# A nanobody on an Eco29kI family restriction endonuclease, one side chain at a time

## The surface under the binder

We began with the patch of target that the binder covered. It was largely greasy: a helical face lined with aliphatic side chains, a neighboring strand edge, and loops that added aromatic rings. One arginine and a few tyrosines supplied the polar features. The target was an Eco29kI family restriction endonuclease from Gammaproteobacteria, an enzyme of the kind that cuts DNA at specific sequences, and the chain shown may be one domain of it. The binder was a nanobody of 118 residues.

Everything here, structures and outcomes alike, was computed by a structure prediction model; no assay measured any of it.

Target sequence: MYALYYTGHYSLYDEYSRINRLAYNLPIYVGKAVPAGWRQSRISDHETRAGSELSNRIREHGRNIAKTSNLDLCDFSCRFVIFEATGSDMISTVEAALIKIYKPLWNTVVDGFGNHTPGAGRFAQAKSDWDVIHPGREWAEKCTGVHSEPYFIEERIKQYFSKSNFT

Starting nanobody sequence: QVQLVEYGGGSVQAGGYLRLSCVASGSLLLFLEIGWYRQAPGKERELVASINFWGKTDYADSVKGRFTISRDNAKNTVYLQMNSLKPEDTAVYYCAAKLLLDSEFKYWGQGTQVTVSS

Structure prediction before any mutation:
């Protein structure tokens, strides 16, 4: 399990700089990684376990943020917990509960951050709301389908911060 | 919002016992790490015991072997069993909670008084 925290001053996200100033109080994103060997019976040596998959997932997110035109990776922090074999069956249940409690912006309002590149030849689909607001992911820029207008996404973001209790 | 309410405080003579309860709002206890803190007059608040998501417990040296923290997720409740009480255990006891990925305890109860007289 991991959470991403924003502490920068992107205009739509400015509230996070106040909320997260002294402690990581409200994540922008919550996610999980499937432990290494989850589908395989016995291929595990050292770093190939949950820690390896988690590390790969976090690096992928870092690359996606770094590609954007309007976010800076240095404005993000990550907290994580590694589920050992005794707790790994609960990871999806815990993820759903943490999303319900935290209501992270990128899990509940602006979707698509966690998306992977489409299969070959499937660029007729629309890019996600996340890719509309944060342009830069190369595979998303190839998508030709009709996507949401930036204004509607921006209004949902403003509503999220106006309705949330951050005191 | 997570709300916490403490129960079971009171007065007891030295060598006695008390059981404190911390009830969390809704069905959220499963996703919380719970700590018991205490604050005696003129002293800083100190961690007494904690229980994490996996049920792992930790204790302050001053209470180790006398206090037991436990959780009942079905009742949405964490208990602090306090045995062999001493006058120096006299304090306001606070239940505190954090979510699995939180860096700090951020949900606090109002506290319950424990008084141990000699």
């Amino acid at each position: 399990m991991y959470a991403l925290y924003y502490t920068g001053h992107y205009s739509l996200y400015d509230e996070y700089s106040r909320i997260n100033r002294l402690a990581y109080n409200l994540p922008i994103y919550v996610g999980k990684a499937v432990p290494a060997g989850w589908r395989q019976s016995r291929i595990s040596d050292h770093e190939t376990r949950a820690g390896s998959e988690l590390s790969n997932r976090i690096r992928e997110h870092g690359r996606n943020i770094a590609k954007t035109s309007n976010l800076d990776l240095c404005d993000f922090s990550c907290r994580f917990v590694i589920f050992e074999a005794t707790g790994s069956d609960m990871i999806s249940t815990v993820e759903a509960a943490l999303i319900k409690i935290y209501k992270p912006l990128w899990n509940t309002v602006v979707d698509g951050f966690g998306n992977h590149t489409p299969g070959a030849g499937r660029f007729a689909q629309a890019k996600s709301d996340w890719d509309v607001i944060h342009p830069g992911r190369e595979w998303a820029e190839k998508c030709t389908g009709v996507h949401s207008e930036p204004y509607f996404i921006e209004e949902r973001i403003k509503q999220y911060f106006s309705k949330s209790n951050f005191t | 919002q997570v709300q916490l309410v403490e129960y079971g405080g009171g007065s007891v003579q030295a060598g006695g016992y008390l059981r404190l309860s911390c009830v969390a709002s809704g069905s959220l206890l499963l996703f919380l790490e719970i700590g018991w803190y205490r604050q005696a007059p003129g002293k800083e608040r100190e961690l007494v015991a904690s229980i994490n998501f996996w049920g792992k417990t930790d204790y302050a040296d001053s209470v180790k072997g006398r206090f037991t923290i436990s959780r009942d997720n079905a009742k949405n409740t964490v208990y602090l069993q306090m045995n062999s009480l001493k006058p120096e255990d006299t304090a306001v006891y606070y239940c505190a909670a954090k979510l699995l990925l939180d860096s700090e305890f951020k949900y606090w109860g109002q506290g319950t008084q424990v008084t141990v007289s000699s």

Residues were numbered sequentially along each chain, not by an antibody scheme. On the target, the helices offered Met90, Val94, Ala97, Leu98, Ile101 and Tyr102. The strands offered Met1, Tyr2, Ala3, Tyr5, Arg79, Phe80 and Val81, and the nearby loops included Asn25 and Phe83. The nanobody met this surface with all three of its variable loops, CDR1, CDR2 and CDR3. In each round a substitution was tried on the best design so far, and it was carried forward only if it was predicted to do better.

## CDR2 at the strand and loop edge

Round one put valine in place of Trp54, in CDR2. In silico, this substitution should lower affinity for the target. Trp54 had lain against the target's Val81 and Phe83, and the model could not place the valine with confidence. Valine is greasy too, but much smaller and without an aromatic ring, so it probably covered less of that edge. Trp54 stayed.

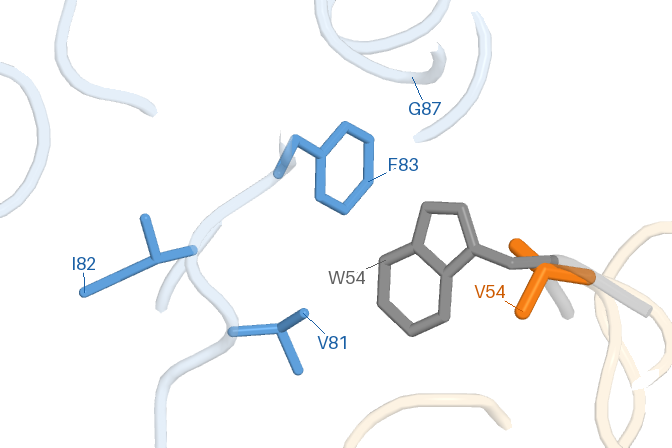
Valine in place of Trp54, with the old side chain in gray, the new one in orange and the target's Val81, Ile82, Phe83 and Gly87 in blue. Dashes in these pictures mark polar contacts in a single prediction; the text goes by what most predictions agree on, which may be fewer bonds.

## CDR3 across the helix and strand

Round two moved to CDR3, with arginine in place of Leu99. When it was introduced into the best design so far, predicted binding to the target declined. Leu99 had sat against the target's Leu98, Ile101 and Tyr102. No reliable position emerged for the arginine. A likely reason is that a positive charge suited this mostly greasy helical surface poorly. Leu99 was kept.

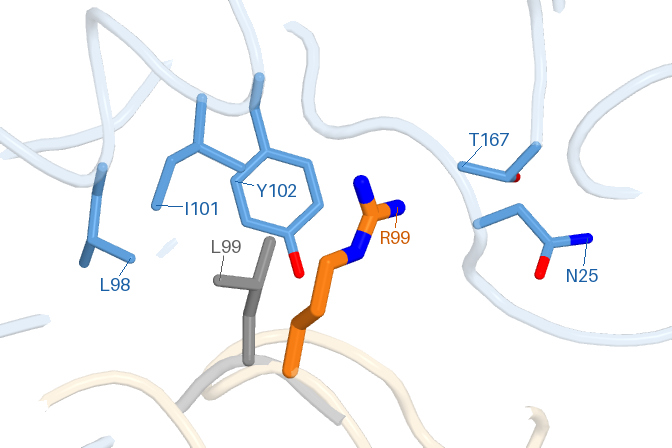
Arginine in place of Leu99, drawn with the target's Asn25, Leu98, Ile101, Tyr102 and Thr167.

Round three took the neighboring residue, with asparagine in place of Leu100. Predicted effect: unfavorable for binding. Leu100 had covered the target's Val81 and Phe83, both hydrophobic. The modelled asparagine had no dependable placement there, and its short, polar side chain was probably a weak substitute for leucine's greasy one. The design went on unchanged.

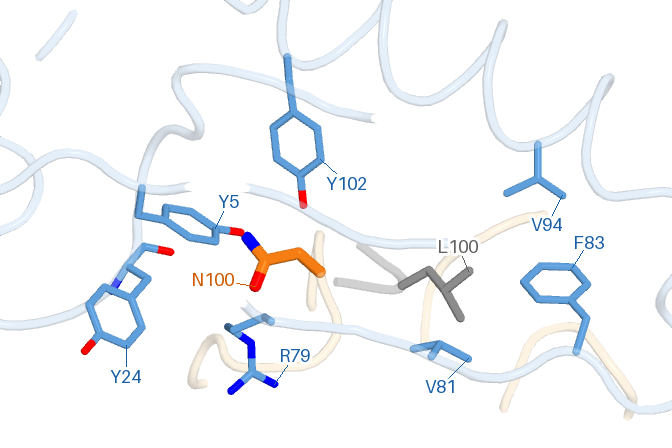
Asparagine in place of Leu100, laid onto the earlier design's pose, with the target's Tyr5, Tyr24, Arg79, Val81, Phe83, Val94 and Tyr102.

Round four stayed at that position, with aspartate in place of Leu100. In silico, this should lower affinity for the target, and by a large margin. The contacts at stake were the same two, Val81 and Phe83 on the target, and again the new side chain could not be placed confidently. Aspartate is close to asparagine in size but carries a full negative charge, so the charge probably accounted for the steeper predicted loss. Leu100 remained.

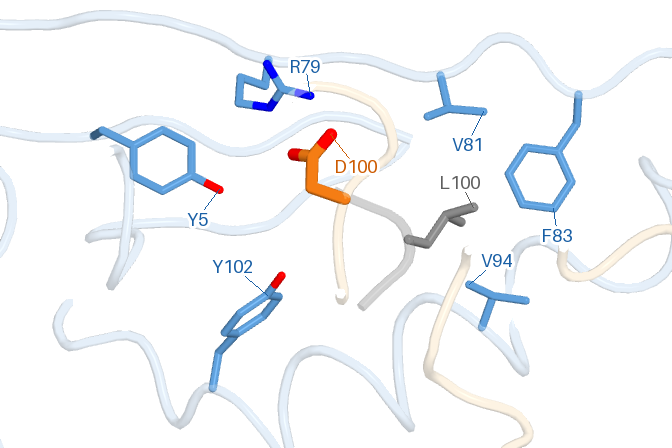
Aspartate in place of Leu100, laid onto the earlier design's pose, with the target's Tyr5, Arg79, Val81, Phe83, Val94 and Tyr102.

Round five went to the far end of CDR3, with proline in place of Lys106. Introduced into the best design so far, it was predicted to weaken binding. The lysine side chain had made a hydrogen bond to the backbone of the target's Asn25. Proline's side chain cannot form such a bond, which may explain the decline. Proline also stiffens the backbone, however, and this single substitution could not separate the two effects. Lys106 stayed.

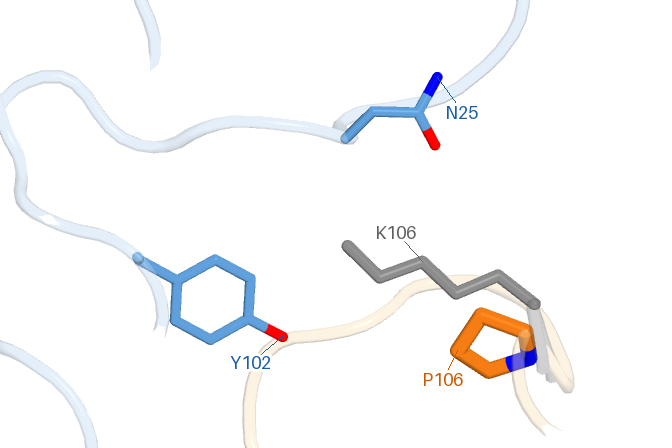
Proline in place of Lys106, drawn with the target's Asn25 and Tyr102.

Round six returned to position 99 with a far gentler change, isoleucine in place of Leu99. Predicted effect: unfavorable for binding. Leucine and isoleucine have the same atoms and nearly the same greasiness, and differ in where the chain branches. Even so, the model lost its confident placement against the target's Leu98, Ile101 and Tyr102. The inference is that side-chain shape mattered here, as well as hydrophobicity. Leu99 was retained.

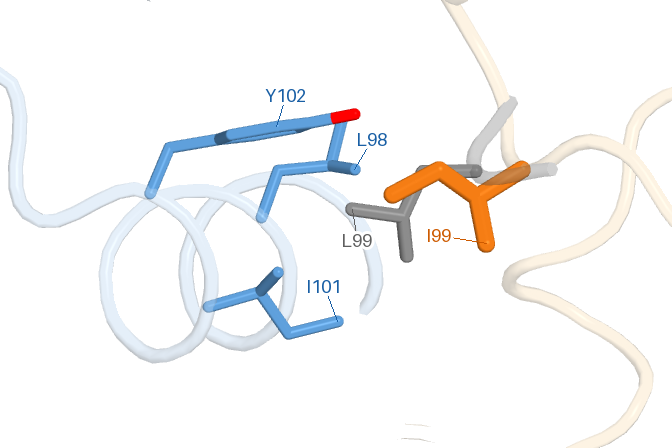
Isoleucine in place of Leu99, drawn with the target's Leu98, Ile101 and Tyr102.

## CDR2 and CDR1 over the helix

Round seven put leucine in place of Phe53, in CDR2. In silico, this substitution should raise affinity for the target. That looked odd at first, because Phe53 had touched the target's Phe83, Met90 and Val94, while Leu53 kept only Phe83.

The rest of the interface had shifted, though. The binder's Val2 now reached the target's Ile101, Leu29 reached Met90, and Leu30 reached Val94. In exchange, Phe31 left Ala97, Leu99 left Leu98, and Leu101 left Val81. Perhaps the smaller side chain made room for CDR1 to settle on the helix. Leu53 was carried forward.

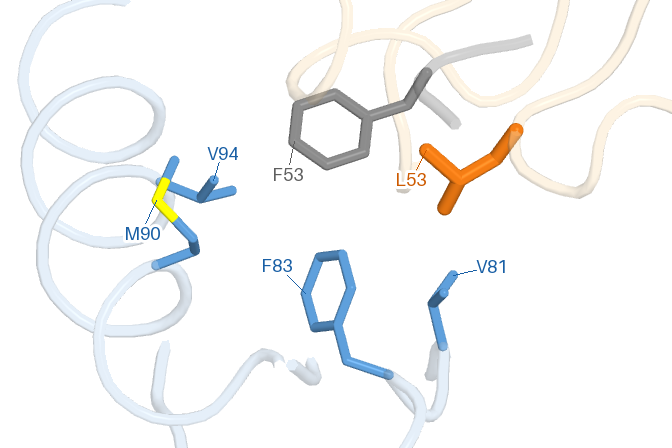
Leucine in place of Phe53, drawn with the target's Val81, Phe83, Met90 and Val94.

Round eight tried isoleucine in place of Leu30, in CDR1. When it was introduced into the best design so far, predicted binding to the target declined sharply. Leu30 had rested on the target's Val94, Ala97 and Leu98, and the isoleucine found no trustworthy position. Both side chains are greasy and equal in size, so nothing in the contacts accounted for so large a drop. Leu30 stayed for the time being.

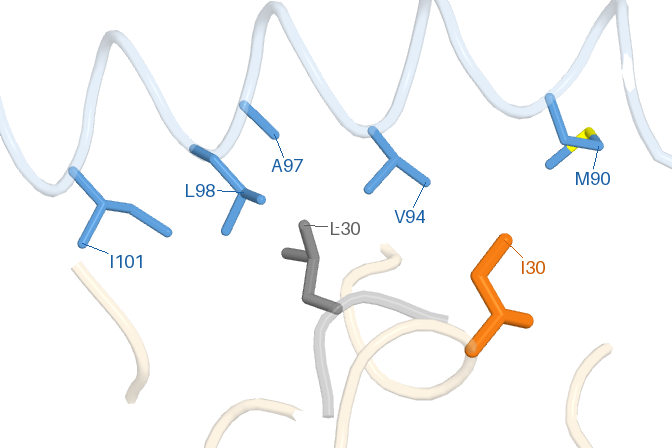
Isoleucine in place of Leu30, laid onto the earlier design's pose, with the target's Met90, Val94, Ala97, Leu98 and Ile101.

## CDR3 beside the strands and Tyr102

Round nine put threonine in place of Asp102, in CDR3. Predicted effect: neutral for binding. Asp102 had both hydrogen-bonded to the target's Tyr102 and lain against it. The threonine made only light contact with the target's Tyr5, Tyr24, Arg79 and Tyr102. Elsewhere, the binder's Leu99 gained the target's Leu98, and the backbone of Leu100 formed a hydrogen bond to Tyr102. Those gains may have offset the loss. With no predicted advantage, threonine was not adopted.

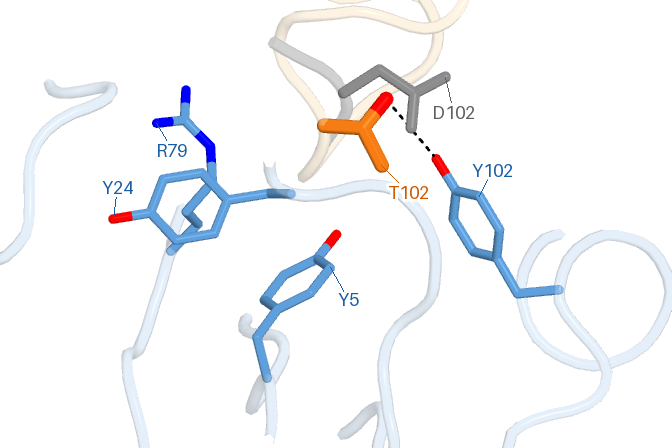
Threonine in place of Asp102, drawn with the target's Tyr5, Tyr24, Arg79 and Tyr102.

Round ten put glutamate in place of Ser103. In silico, it should not alter affinity for the target. Ser103 had only grazed the target's Ala23, Tyr24 and Arg79, whereas the glutamate lay against Arg79 and formed a salt bridge with it. The charges were well matched, yet no net gain was predicted. One plausible reason is that both charged groups had to give up water to pair. Ser103 stayed.

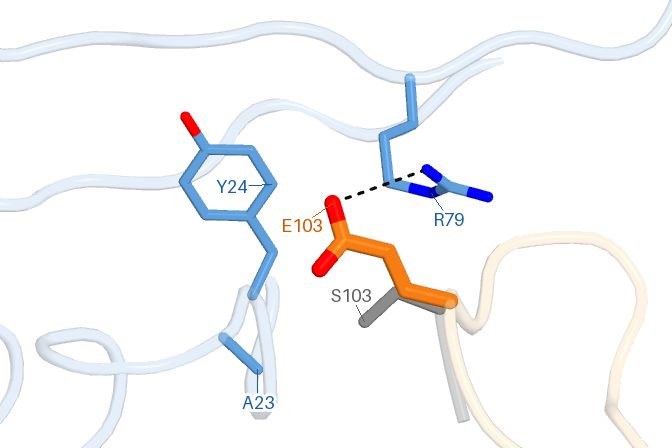
Glutamate in place of Ser103, drawn with the target's Ala23, Tyr24 and Arg79.

Round eleven put phenylalanine in place of Leu101. When it was introduced into the best design so far, predicted binding to the target improved. Leu101 had touched the target's Tyr2, Ala3, Phe80 and Leu98, while its backbone hydrogen-bonded to Tyr5 and Arg79. Phe101 kept all of these and added contacts with Met1, Arg79 and Tyr102. The larger aromatic side chain probably filled more of this mixed greasy and aromatic surface. Phe101 was carried forward.

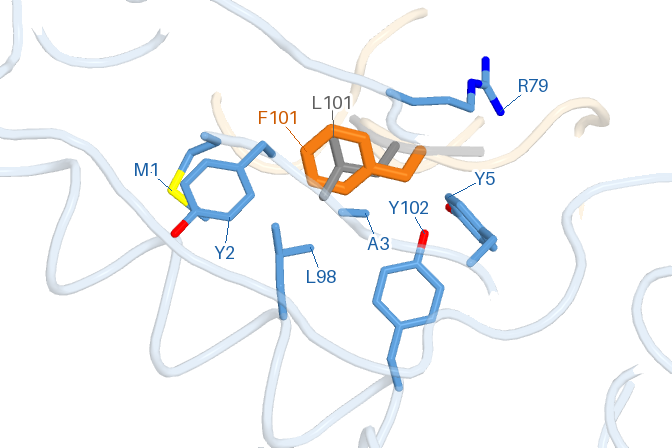
Phenylalanine in place of Leu101, drawn with the target's Met1, Tyr2, Ala3, Tyr5, Arg79, Leu98 and Tyr102.

Round twelve came back to position 100, with arginine in place of Leu100. Predicted effect: neutral for binding. Leu100 had covered the target's Val81 and Phe83; the arginine covered Val81 and Leu98. Around it, Leu99 gained the target's Leu98, and the backbone of Phe101 gained a hydrogen bond to Tyr102, but Phe101 lost Phe80. Arginine has a long hydrocarbon stretch before its charge, which may be why it kept greasy contacts where asparagine and aspartate had no confident placement. Leu100 was retained.

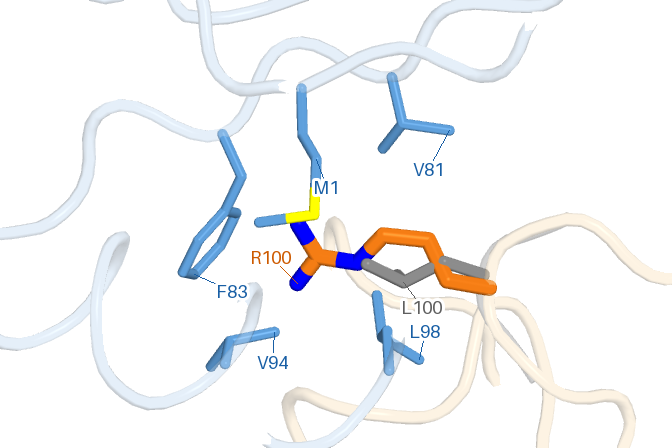
Arginine in place of Leu100, drawn with the target's Met1, Val81, Phe83, Val94 and Leu98.

Round thirteen put tryptophan in place of Leu99. In silico, this should lower affinity for the target by a large margin. Leu99 now sat against the target's Ile101 and Tyr102, and the tryptophan kept only Ile101. It is far bulkier than leucine, and the space there probably did not suit that bulk. Leu99 stayed.

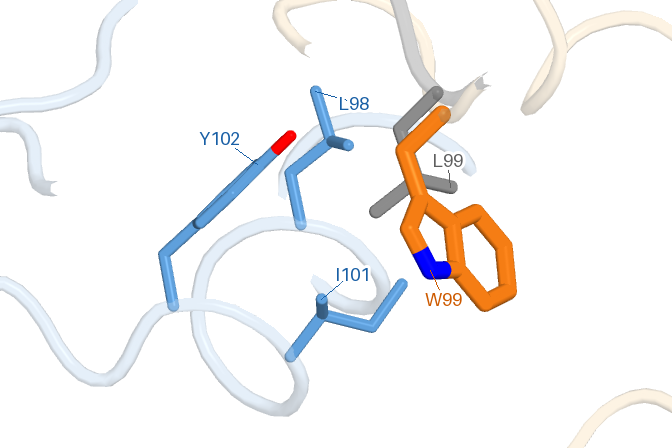
Tryptophan in place of Leu99, drawn with the target's Leu98, Ile101 and Tyr102.

Round fourteen tested arginine in place of Phe101. Introduced into the best design so far, it was predicted to weaken binding greatly. At stake were Phe101's broad contacts with Met1, Tyr2, Ala3, Arg79, Phe80, Leu98 and Tyr102 of the target, along with its backbone hydrogen bonds to Tyr5 and Arg79. The model gave the arginine no dependable pose. A second positive charge near the target's own Arg79 was probably unwelcome. Phe101 remained.

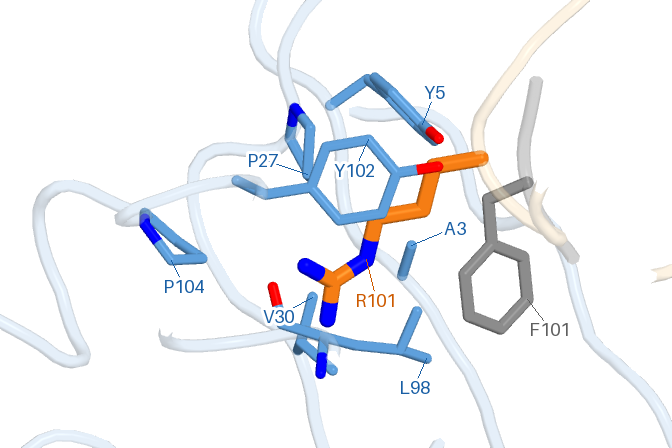
Arginine in place of Phe101, laid onto the earlier design's pose, with the target's Ala3, Tyr5, Pro27, Val30, Leu98, Tyr102 and Pro104.

Round fifteen put phenylalanine in place of Leu99. Predicted effect: strongly unfavorable for binding. Of the target's Ile101 and Tyr102, the new ring kept only Tyr102. An aromatic side chain had helped at position 101 in the model, but next door it did not, probably because its flat, rigid ring was a poor match for the space leucine filled. Leu99 stayed once more.

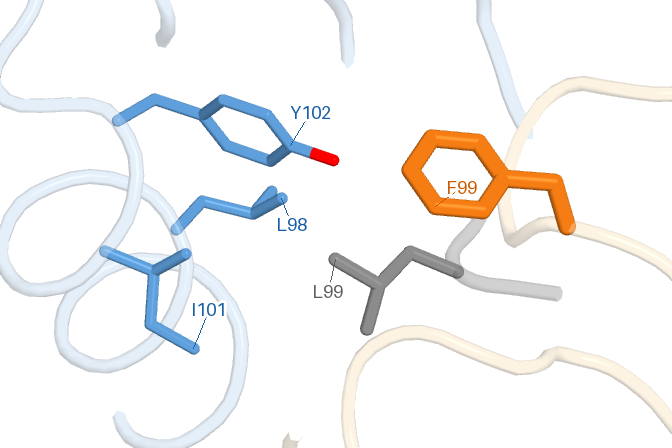
Phenylalanine in place of Leu99, drawn with the target's Leu98, Ile101 and Tyr102.

## CDR1 and CDR3 on the helical face

Round sixteen repeated an earlier substitution, isoleucine in place of Leu30, on a design that now carried Phe101. In silico, it should raise affinity for the target. Leu30 had touched the target's Val94, Ala97 and Leu98; Ile30 had a confident placement this time, against Val94 and Leu98. One contact fewer does not explain a gain. The only difference from the earlier background was Phe101 in place of Leu101, so the effect of isoleucine appeared to depend on that neighbor, by a route the contacts did not show. Ile30 was carried forward.

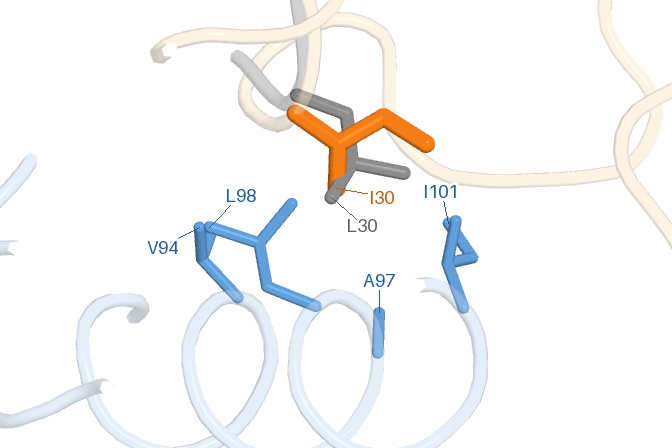
Isoleucine in place of Leu30, drawn with the target's Val94, Ala97, Leu98 and Ile101.

Round seventeen put methionine in place of Leu99. When it was introduced into the best design so far, predicted binding to the target fell sharply. The methionine kept Tyr102 but lost Ile101. Other contacts were reshuffled: Ile30 gained the target's Ala97, Leu53 gained Met90, and Phe101 gained Val81. Meanwhile Leu29 lost Met90, Phe101 lost Tyr102, and the side chain of Trp54 lost a hydrogen bond to the backbone of Ile82. Methionine is greasy but longer and more flexible than leucine, which may have cost it the fit. Leu99 was kept.

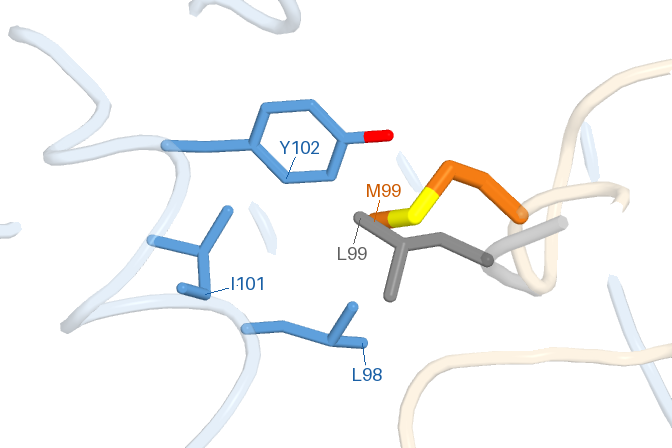
Methionine in place of Leu99, drawn with the target's Leu98, Ile101 and Tyr102.

## The assembled interface

The overall best was therefore the starting nanobody with three substitutions: leucine in place of Phe53, phenylalanine in place of Leu101, and isoleucine in place of Leu30. It was predicted to bind far better than the start, though the model was only moderately confident in its interface.

Best design sequence: QVQLVEYGGGSVQAGGYLRLSCVASGSLLIFLEIGWYRQAPGKERELVASINLWGKTDYADSVKGRFTISRDNAKNTVYLQMNSLKPEDTAVYYCAAKLLFDSEFKYWGQGTQVTVSS

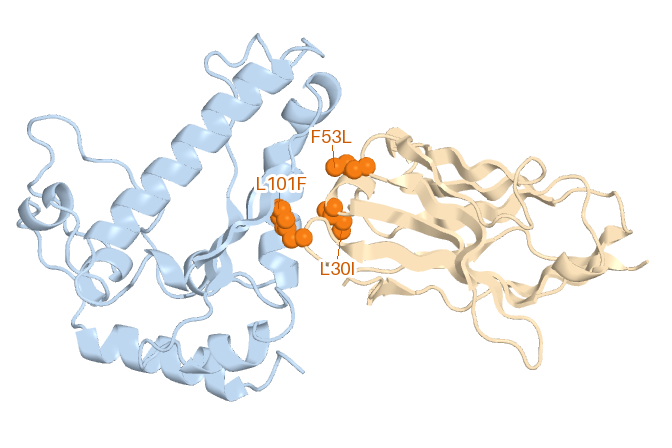
The whole final complex, with the target in pale blue, the binder in pale orange and the side chains that differ from the start as orange spheres.

## What this target wants from a binder

The predictions favored a mostly greasy binder surface, shaped with care. Position 99 was the strictest: leucine, facing the target's Ile101 and Tyr102, was preferred over arginine, isoleucine, tryptophan, phenylalanine and methionine, so hydrophobicity alone was not enough. Position 101 favored phenylalanine, which spread across the strands and the helix, and strongly disfavored arginine.

Position 100 favored leucine against Val81 and Phe83. Arginine was predicted to be tolerated there in a later background, while asparagine and especially aspartate were best avoided. In CDR2, tryptophan at 54 was preferred over valine, and leucine at 53 over phenylalanine. At position 30, isoleucine was favored only once Phe101 was in place, a reminder that a rejected substitution can merit a second look when its surroundings change.

The polar rim gave softer lessons. Threonine at 102 and glutamate at 103 were predicted to change little, so even a new salt bridge to Arg79 promised no gain. Proline at 106 was disfavored, but the lysine's hydrogen bond was not among the contacts of the final model, so its importance remained uncertain.